Interviewer: The target is the flagellar hook-basal body complex protein FliE from Proteinivoraceae: MIERIGANLNLTQRQGTTTNNKGFGYYLQNALKEVNRLEKEADNLTKKLAAGENVDLHDVMIATEKANIALQLTVQVRNKAVEAYNEIMRMQV

The starting nanobody is: QVQLVESGGGLVQAGGSLRLSCGASGTPVPFDVMGWYRQASGKQRELVASITSGGSTEYADSVKGRFTISRDNAKNTVYLQMNSLKPEDTAVYYCKAVLRILGFDLEYWGQGTQVTVSS

The two are predicted to dock like this:
């Protein structure tokens, strides 16, 4: 059984992460761009390690896990948006 | 799966010392902020001390000079050295860790450890 951290996890948007007139879709696009950046960073470090360059394995593990966390969070946010949309459409019946 | 486990609580006489530890497991990623909160019976939970990954600290006024927060980023562990304990320090002490990612604070809480200071 995989237990999510969500039972003791709170998500709080950081103060100062302000959207002007930009909505959830803009935030989601920026989140996906950041996920891609983190994945490319992890991939770059992995390639350097495999090529025998002076890269710390610990840093590769951290970069990889940051990318994984960012991706999982993005998926959860998208899923919550889909759930909210479905609930709204059900109410209009 | 991230878990925070507190240890080091217990019963101690006034004037004594305790050292709390909180180990985080389930991720190699260092938390951006780790800290200690406490909640006395019938009171609201309050910040005791916090420390950033860069080493910047914050303390409640009631504990300055008596408590010292520190962390070991490699072990994802935070410590609270509590000296010159007073009966007013009696509370459940909670560990908190924060990971800042994608514009969110992902906050994690431990289950708490009891500290009781007898006169």
């Amino acid at each position: 059984m995989i237990e999510r951290i969500g039972a003791n996890l709170n998500l709080t948007q950081r103060q100062g992460t302000t959207t002007n007139n930009k909505g959830f879709g803009y935030y989601l696009q920026n989140a996906l761009k950041e996920v891609n950046r983190l994945e490319k960073e992890a991939d770059n470090l992995t390639k350097k390690l495999a090529a025998g360059e002076n890269v710390d394995l610990h840093d590769v593990m951290i970069a990889t896990e940051k990318a994984n966390i960012a991706l999982q969070l993005t998926v959860q946010v998208r899923n919550k948006a889909v759930e909210a949309y479905n609930e709204i459409m059900r109410m209009q019946v | 799966q991230v878990q925070l486990v507190e240890s080091g609580g217990g019963l101690v006489q006034a004037g004594g010392s305790l050292r709390l530890s909180c180990g985080a497991s389930g991720t190699p990623v260092p938390f951006d902020v780790m800290g200690w909160y406490r909640q006395a019976s019938g009171k609201q939970r309050e910040l005791v001390a916090s420390i950033t990954s860069g080493g910047s600290t914050e303390y409640a006024d009631s504990v300055k000079g008596r408590f010292t927060i520190s962390r070991d980023n490699a072990k994802n562990t935070v410590y609270l050295q509590m000296n010159s304990l007073k009966p007013e320090d009696t509370a459940v002490y909670y560990c908190k860790a924060v990971l800042r990612i994608l514009g969110f604070d992902l906050e994690y809480w431990g289950q708490g450890t009891q500290v009781t200071v007898s006169s």

Designer: All structures and binding outcomes here are computer predictions, not laboratory measurements.

Interviewer: With isoleucine in place of Glu107 in the nanobody's CDR3, numbering sequentially along the chain, is binding tightened or loosened?

Designer: Seemingly neither, in the prediction. Glu107 rests against the target's Asn10 and shares a backbone hydrogen bond with it. Isoleucine loses the packing but keeps the bond, which needs no particular side chain. Glutamate stays.

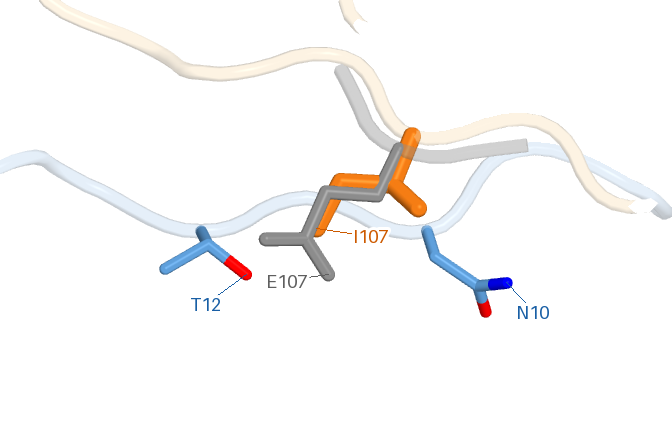
Isoleucine in place of Glu107 near the target's Asn10 and Thr12, with the old side chain gray, the new one orange and target residues blue. Here and below, any dashes link polar atoms that lie close in one sampled model; a bond that most other predictions lack is treated as absent in the text.

Interviewer: Would threonine in place of Leu102, also in CDR3, hurt the binder's grip?

Designer: Yes, it is predicted to weaken binding. Leu102 nestles among the target's helical residues Ala31, Glu34, Ala70 and Leu73, and its backbone hydrogen-bonds to the target's Tyr27. With threonine, the binder cannot be placed reliably. A shorter, more polar side chain probably fills this largely hydrophobic pocket poorly.

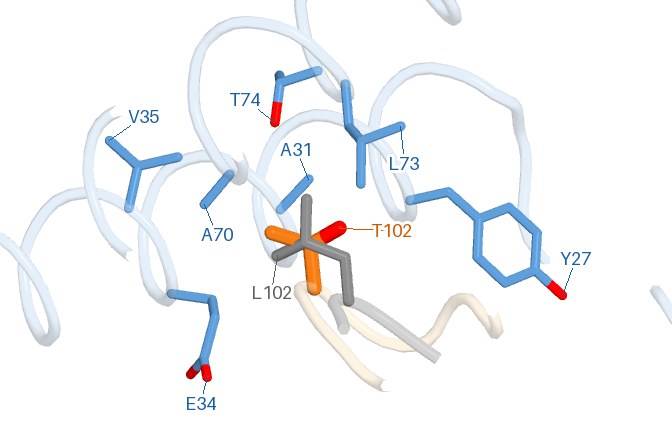
Threonine in place of Leu102, with the target's Tyr27, Ala31, Glu34, Ala70 and Leu73.

Interviewer: Explain what threonine in place of Glu107 does to binding.

Designer: It leaves predicted binding about unchanged. Like isoleucine, it gives up the packing against the target's Asn10 and retains the backbone bond, suggesting that glutamate's charge matters little. The parent sequence stands.

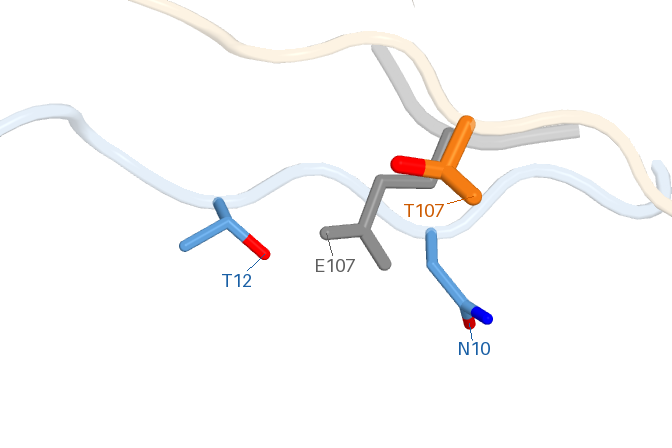
Threonine in place of Glu107, beside the target's Asn10 and Thr12.

Interviewer: Would tryptophan in place of Asp105 in CDR3 disrupt binding?

Designer: Yes, modelled binding suffers. Asp105 pairs its backbone with the target's Thr12 and forms a salt bridge with the target's Arg14. The tryptophan candidate has no dependable binding position. A bulky neutral ring cannot supply that charge pairing, which may be part of the cost.

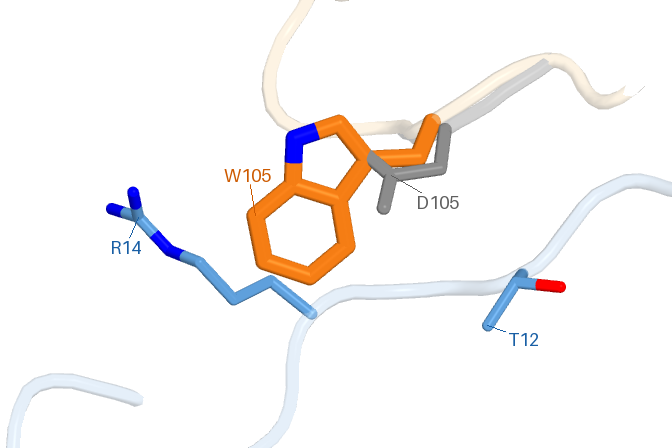
Tryptophan in place of Asp105, near the target's Thr12 and Arg14.

Interviewer: What's the effect of methionine in place of Ile101 in CDR3?

Designer: Positive, as predicted. Ile101 touches Ile69 and Ala70 on a target helix. Methionine keeps both and also reaches the target's Lys66 and Leu73. Its longer, flexible chain seems to follow the helix surface better. This candidate becomes the parent sequence.

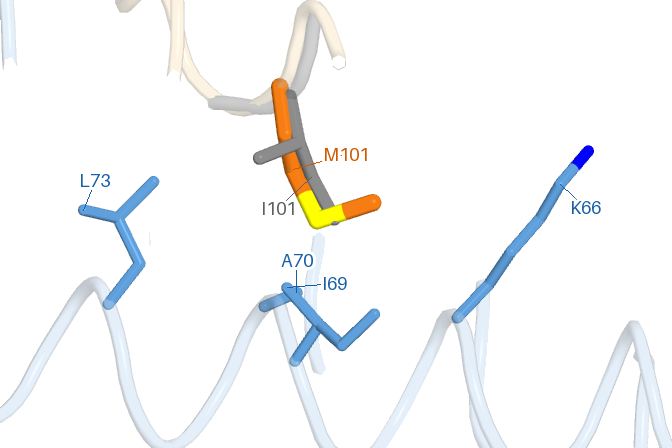
Methionine in place of Ile101, with the target's Lys66, Ile69, Ala70 and Leu73.

Interviewer: With valine in place of that Met101, is binding tightened or loosened?

Designer: Loosened, by the look of the prediction. Valine still meets the target's Ile69, Ala70 and Leu73 but loses Lys66. Although the binder's Phe104 gains contact with the target's Leu11, a short, branched side chain apparently serves less well here. Methionine stays.

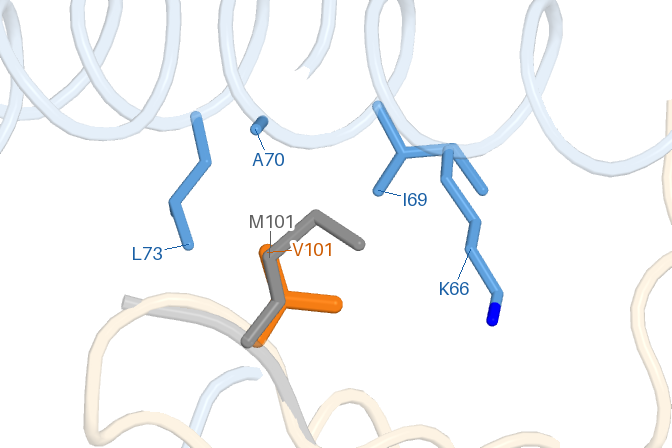
Valine in place of Met101, with the target's Lys66, Ile69, Ala70 and Leu73.

Interviewer: Would tryptophan in place of Glu107 hurt the grip?

Designer: No, it is expected to improve it. In the current parent, glutamate hydrogen-bonds to the target's Asn10 and Thr12. Tryptophan preserves those links, adds another backbone bond to Asn10 and lies against Leu11. Elsewhere, the binder's Phe104 gains contact with Leu11, while its Tyr108 leaves the target's Leu9. The broad ring plausibly covers surface that smaller residues miss. It is carried forward.

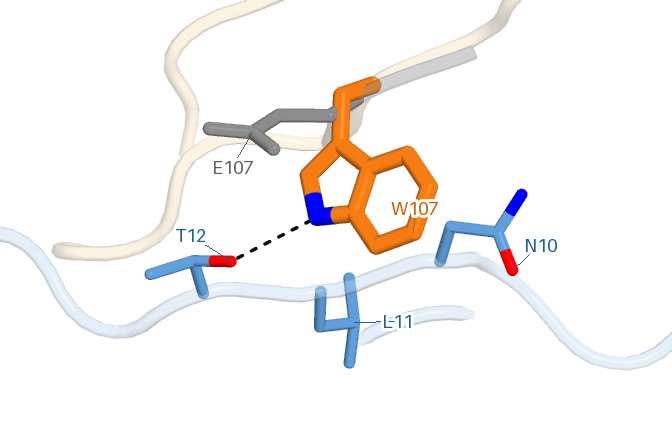
Tryptophan in place of Glu107, with the target's Asn10, Leu11 and Thr12.

Interviewer: Explain what serine in place of Gly103 in CDR3 does to binding.

Designer: It severely impairs predicted binding. Gly103 makes a backbone hydrogen bond with the target's Arg14, and with serine no trustworthy arrangement emerges. There may be no room for a side chain, or the loop may need a backbone shape that glycine adopts most easily.

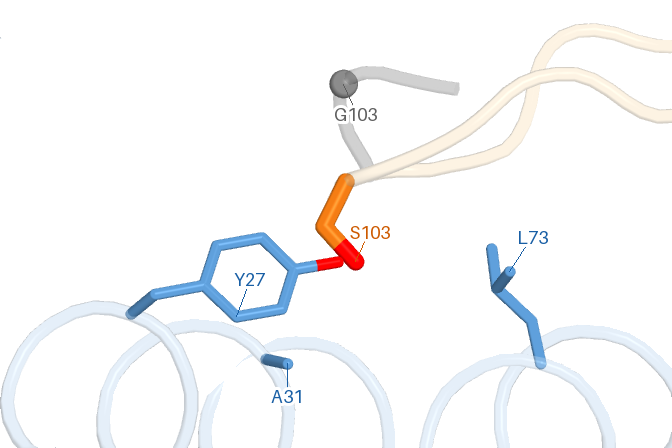
Serine in place of Gly103, overlaid on the earlier design's pose, near the target's Tyr27, Ala31 and Leu73.

Interviewer: Would leucine in place of Pro28 in CDR1 disrupt binding?

Designer: No, computed binding looks undisturbed. Proline leans on the target's Met61, Ile62 and Glu65. Leucine keeps only the Met61 packing but gains a backbone hydrogen bond to Glu65, something proline's nitrogen cannot donate. The binder's Thr27 also bonds to Glu65. Gains and losses seem to cancel, and proline stays.

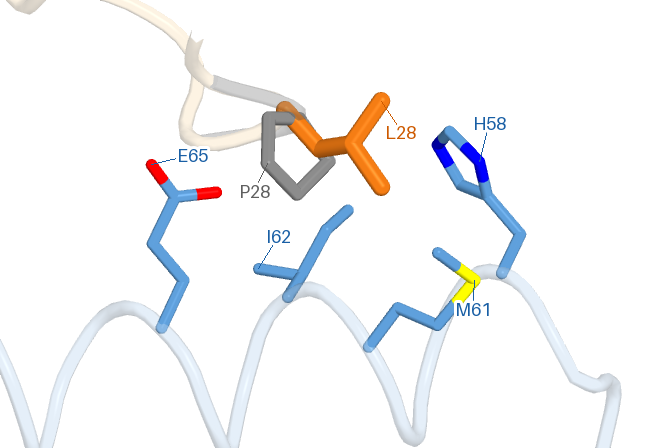
Leucine in place of Pro28, with the target's His58, Met61, Ile62 and Glu65.

Interviewer: And the effect of asparagine in place of the binder's Thr27?

Designer: Neutral, according to the prediction. Both residues only graze the target's Glu65 and Ile69 from CDR1, so exchanging small polar side chains probably has little to alter. Threonine is retained.

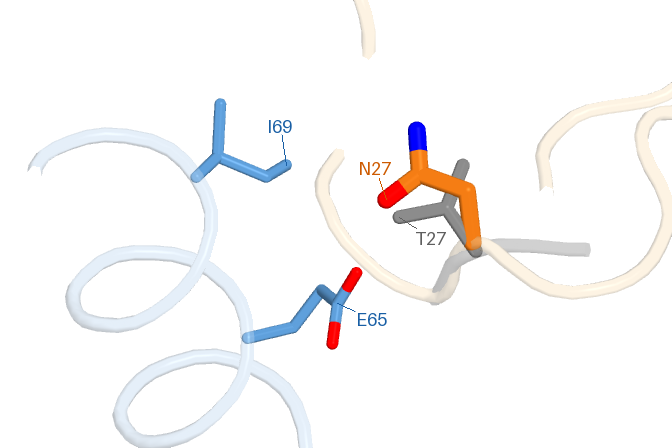
Asparagine in place of the binder's Thr27, near the target's Glu65 and Ile69.

Interviewer: With leucine in place of Met101, is binding tightened or loosened?

Designer: Loosened, as modelled. In this parent, methionine contacts the target's Ile69, Ala70 and Leu73, whereas leucine trades Leu73 for Lys66. Valine keeps Leu73 and also falls short, so no single contact explains the preference. Isoleucine, valine and leucine are all branched, which suggests that methionine's unbranched shape matters.

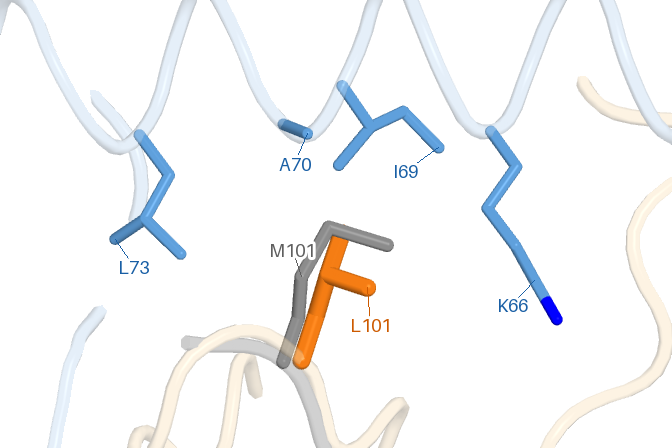
Leucine in place of Met101, with the target's Lys66, Ile69, Ala70 and Leu73.

Interviewer: Would arginine in place of Phe104 in CDR3 hurt the grip?

Designer: Yes, predicted binding weakens drastically. Phe104 sits between the target's strand, at Leu11, Thr12 and Gln13, and its helices, at Tyr27, Leu73 and Val77. The arginine candidate finds no convincing fit. Burying a charge in such greasy surroundings is likely to be costly.

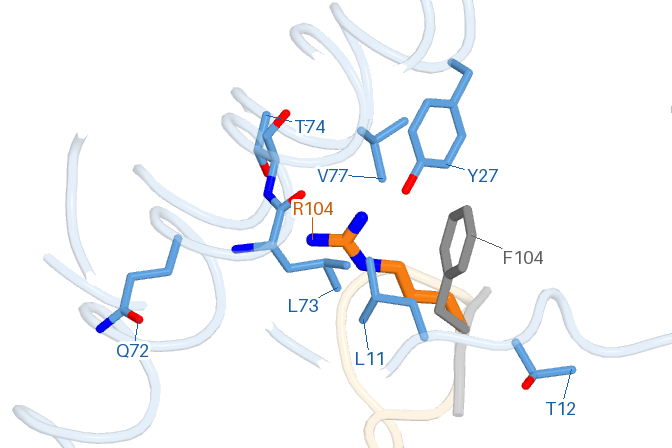
Arginine in place of Phe104, overlaid on the earlier design's pose, with the target's Leu11, Tyr27, Leu73 and Val77.

Interviewer: Explain what isoleucine in place of Leu106 in CDR3 does to binding.

Designer: It enhances predicted binding. Leucine touches the target's Leu9, Leu11 and Leu73, and isoleucine only Leu9 and Leu11, so the contacts don't explain the gain. Isoleucine favors an extended backbone and might steady the strand pairing on either side. It joins the parent sequence.

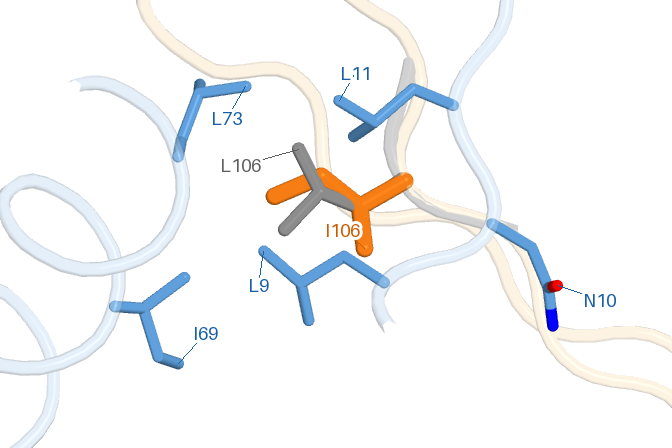
Isoleucine in place of Leu106, with the target's Leu9, Leu11 and Leu73.

Interviewer: Would glutamate in place of Asp105 disrupt binding?

Designer: Yes, badly, in the prediction. The charge is the same, yet the salt bridge to the target's Arg14 and the backbone bond to Thr12 disappear, and glutamate merely brushes Asn10 and Thr12. The binder's Ile106 also loses the target's Leu11, and Trp107 loses its backbone bonds to Asn10. Aspartate's shorter length appears to matter for the whole strand pairing.

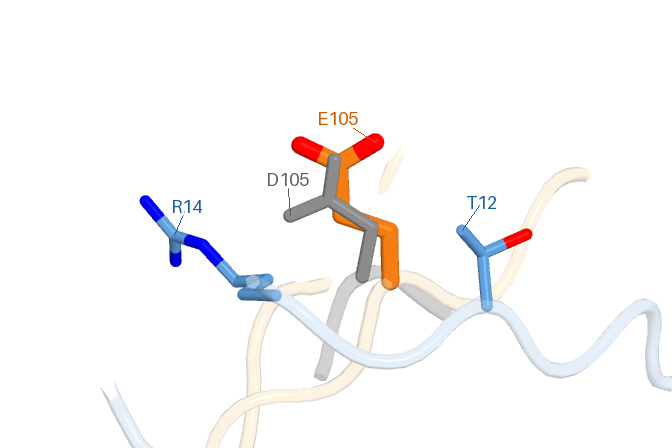
Glutamate in place of Asp105, near the target's Thr12 and Arg14.

Interviewer: What's the effect of phenylalanine in place of Leu102?

Designer: Negative, and the predicted loss is large. The ring meets the same target residues, Ala31, Glu34, Ala70 and Leu73, but the backbone bond to Tyr27 goes, and the binder's Phe104 loses the target's Leu11. The extra bulk probably displaces the loop. Given the threonine result, this pocket looks sized for leucine.

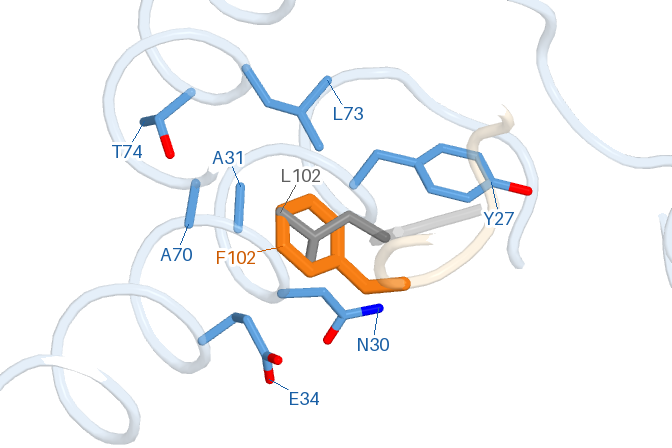
Phenylalanine in place of Leu102, with the target's Tyr27, Ala31, Glu34, Ala70 and Leu73.

Interviewer: With isoleucine in place of Phe104, is binding tightened or loosened?

Designer: Greatly loosened, the prediction says. Isoleucine touches the target's Leu9 and Leu11 but loses Gln13, Tyr27, Leu73 and Val77. The binder's Arg100 and Gly103 let go of the target's Arg14, and Asp105 loses its backbone bond to Thr12. Being hydrophobic is apparently not enough to bridge strand and helices.

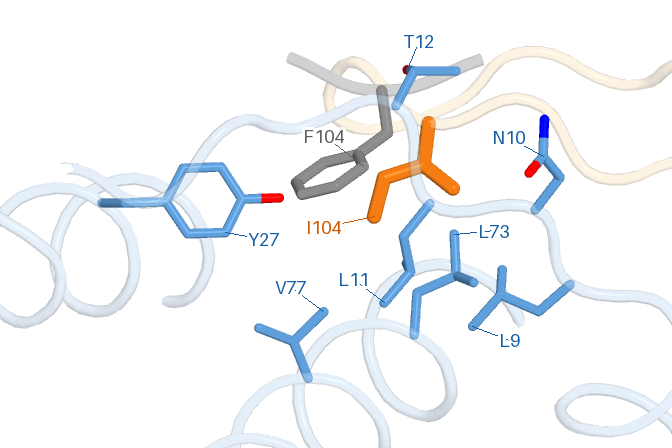
Isoleucine in place of Phe104, with the target's Leu9, Leu11, Tyr27, Leu73 and Val77.

Interviewer: Would restoring glutamate in place of Trp107 hurt the grip?

Designer: Yes, it is expected to weaken binding. Glutamate keeps the backbone pairing with the target's Asn10 and the hydrogen bond to Thr12, but loses the extra Asn10 bond and the packing against Asn10 and Leu11. The reversal supports tryptophan's contribution, so it stays.

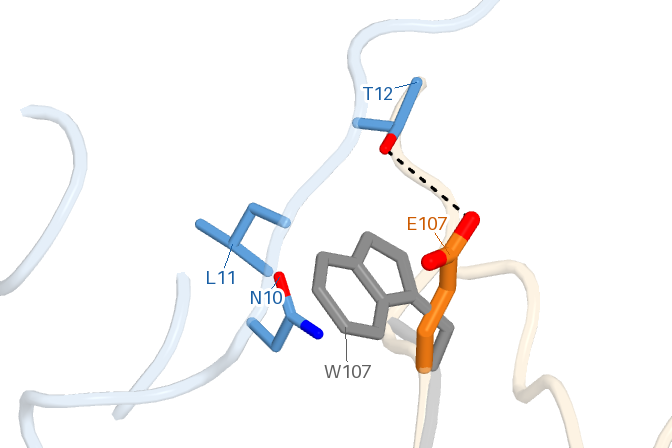
Glutamate in place of Trp107, with the target's Asn10, Leu11 and Thr12.

Interviewer: Explain what histidine in place of Phe104 does to binding.

Designer: It sharply impairs modelled binding. Histidine makes none of phenylalanine's contacts and turns up against Thr46, on another part of the target. A smaller, polar ring seems unable to anchor the loop at the original site.

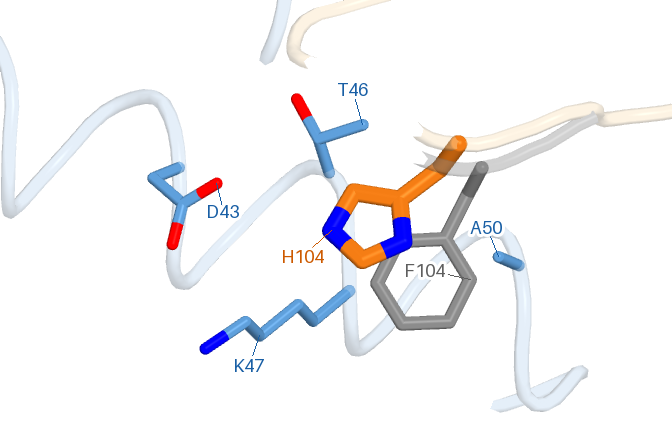
Histidine in place of Phe104, with the old binder overlaid on the new pose, near the target's Asp43, Thr46, Lys47 and Ala50.

Interviewer: Which design is best overall?

Designer: The one carrying Met101, Ile106 and Trp107. It is predicted to bind far better than the start, with a confidently modelled interface. Its sequence is: QVQLVESGGGLVQAGGSLRLSCGASGTPVPFDVMGWYRQASGKQRELVASITSGGSTEYADSVKGRFTISRDNAKNTVYLQMNSLKPEDTAVYYCKAVLRMLGFDIWYWGQGTQVTVSS

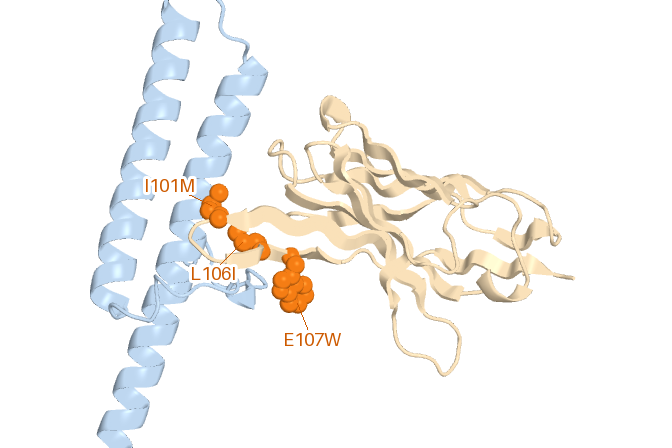
The final complex, with the target pale blue, the binder pale orange and the side chains that differ from the start as orange spheres.

Interviewer: What does this target want from a binder?

Designer: The predictions favor a CDR3 that pairs its backbone with the target's Asn10, Thr12 and Arg14 while pressing hydrophobic side chains against the helices. Its core is Leu102 in a snug pocket, Gly103 with no side chain, Phe104 spanning strand and helices, and a short, acidic Asp105 facing the target's Arg14.

Around that core, they favor flexible methionine at 101, isoleucine at 106 and a large aromatic at 107. CDR1 rests along the target's Met61 to Lys66, and the substitutions at binder positions 27 and 28 make little difference. What they disfavor is branched residues at 101, smaller or bulkier ones at 102, even serine at 103, polar or nonaromatic replacements at 104, and anything tried that is longer than aspartate at 105, even with the same charge.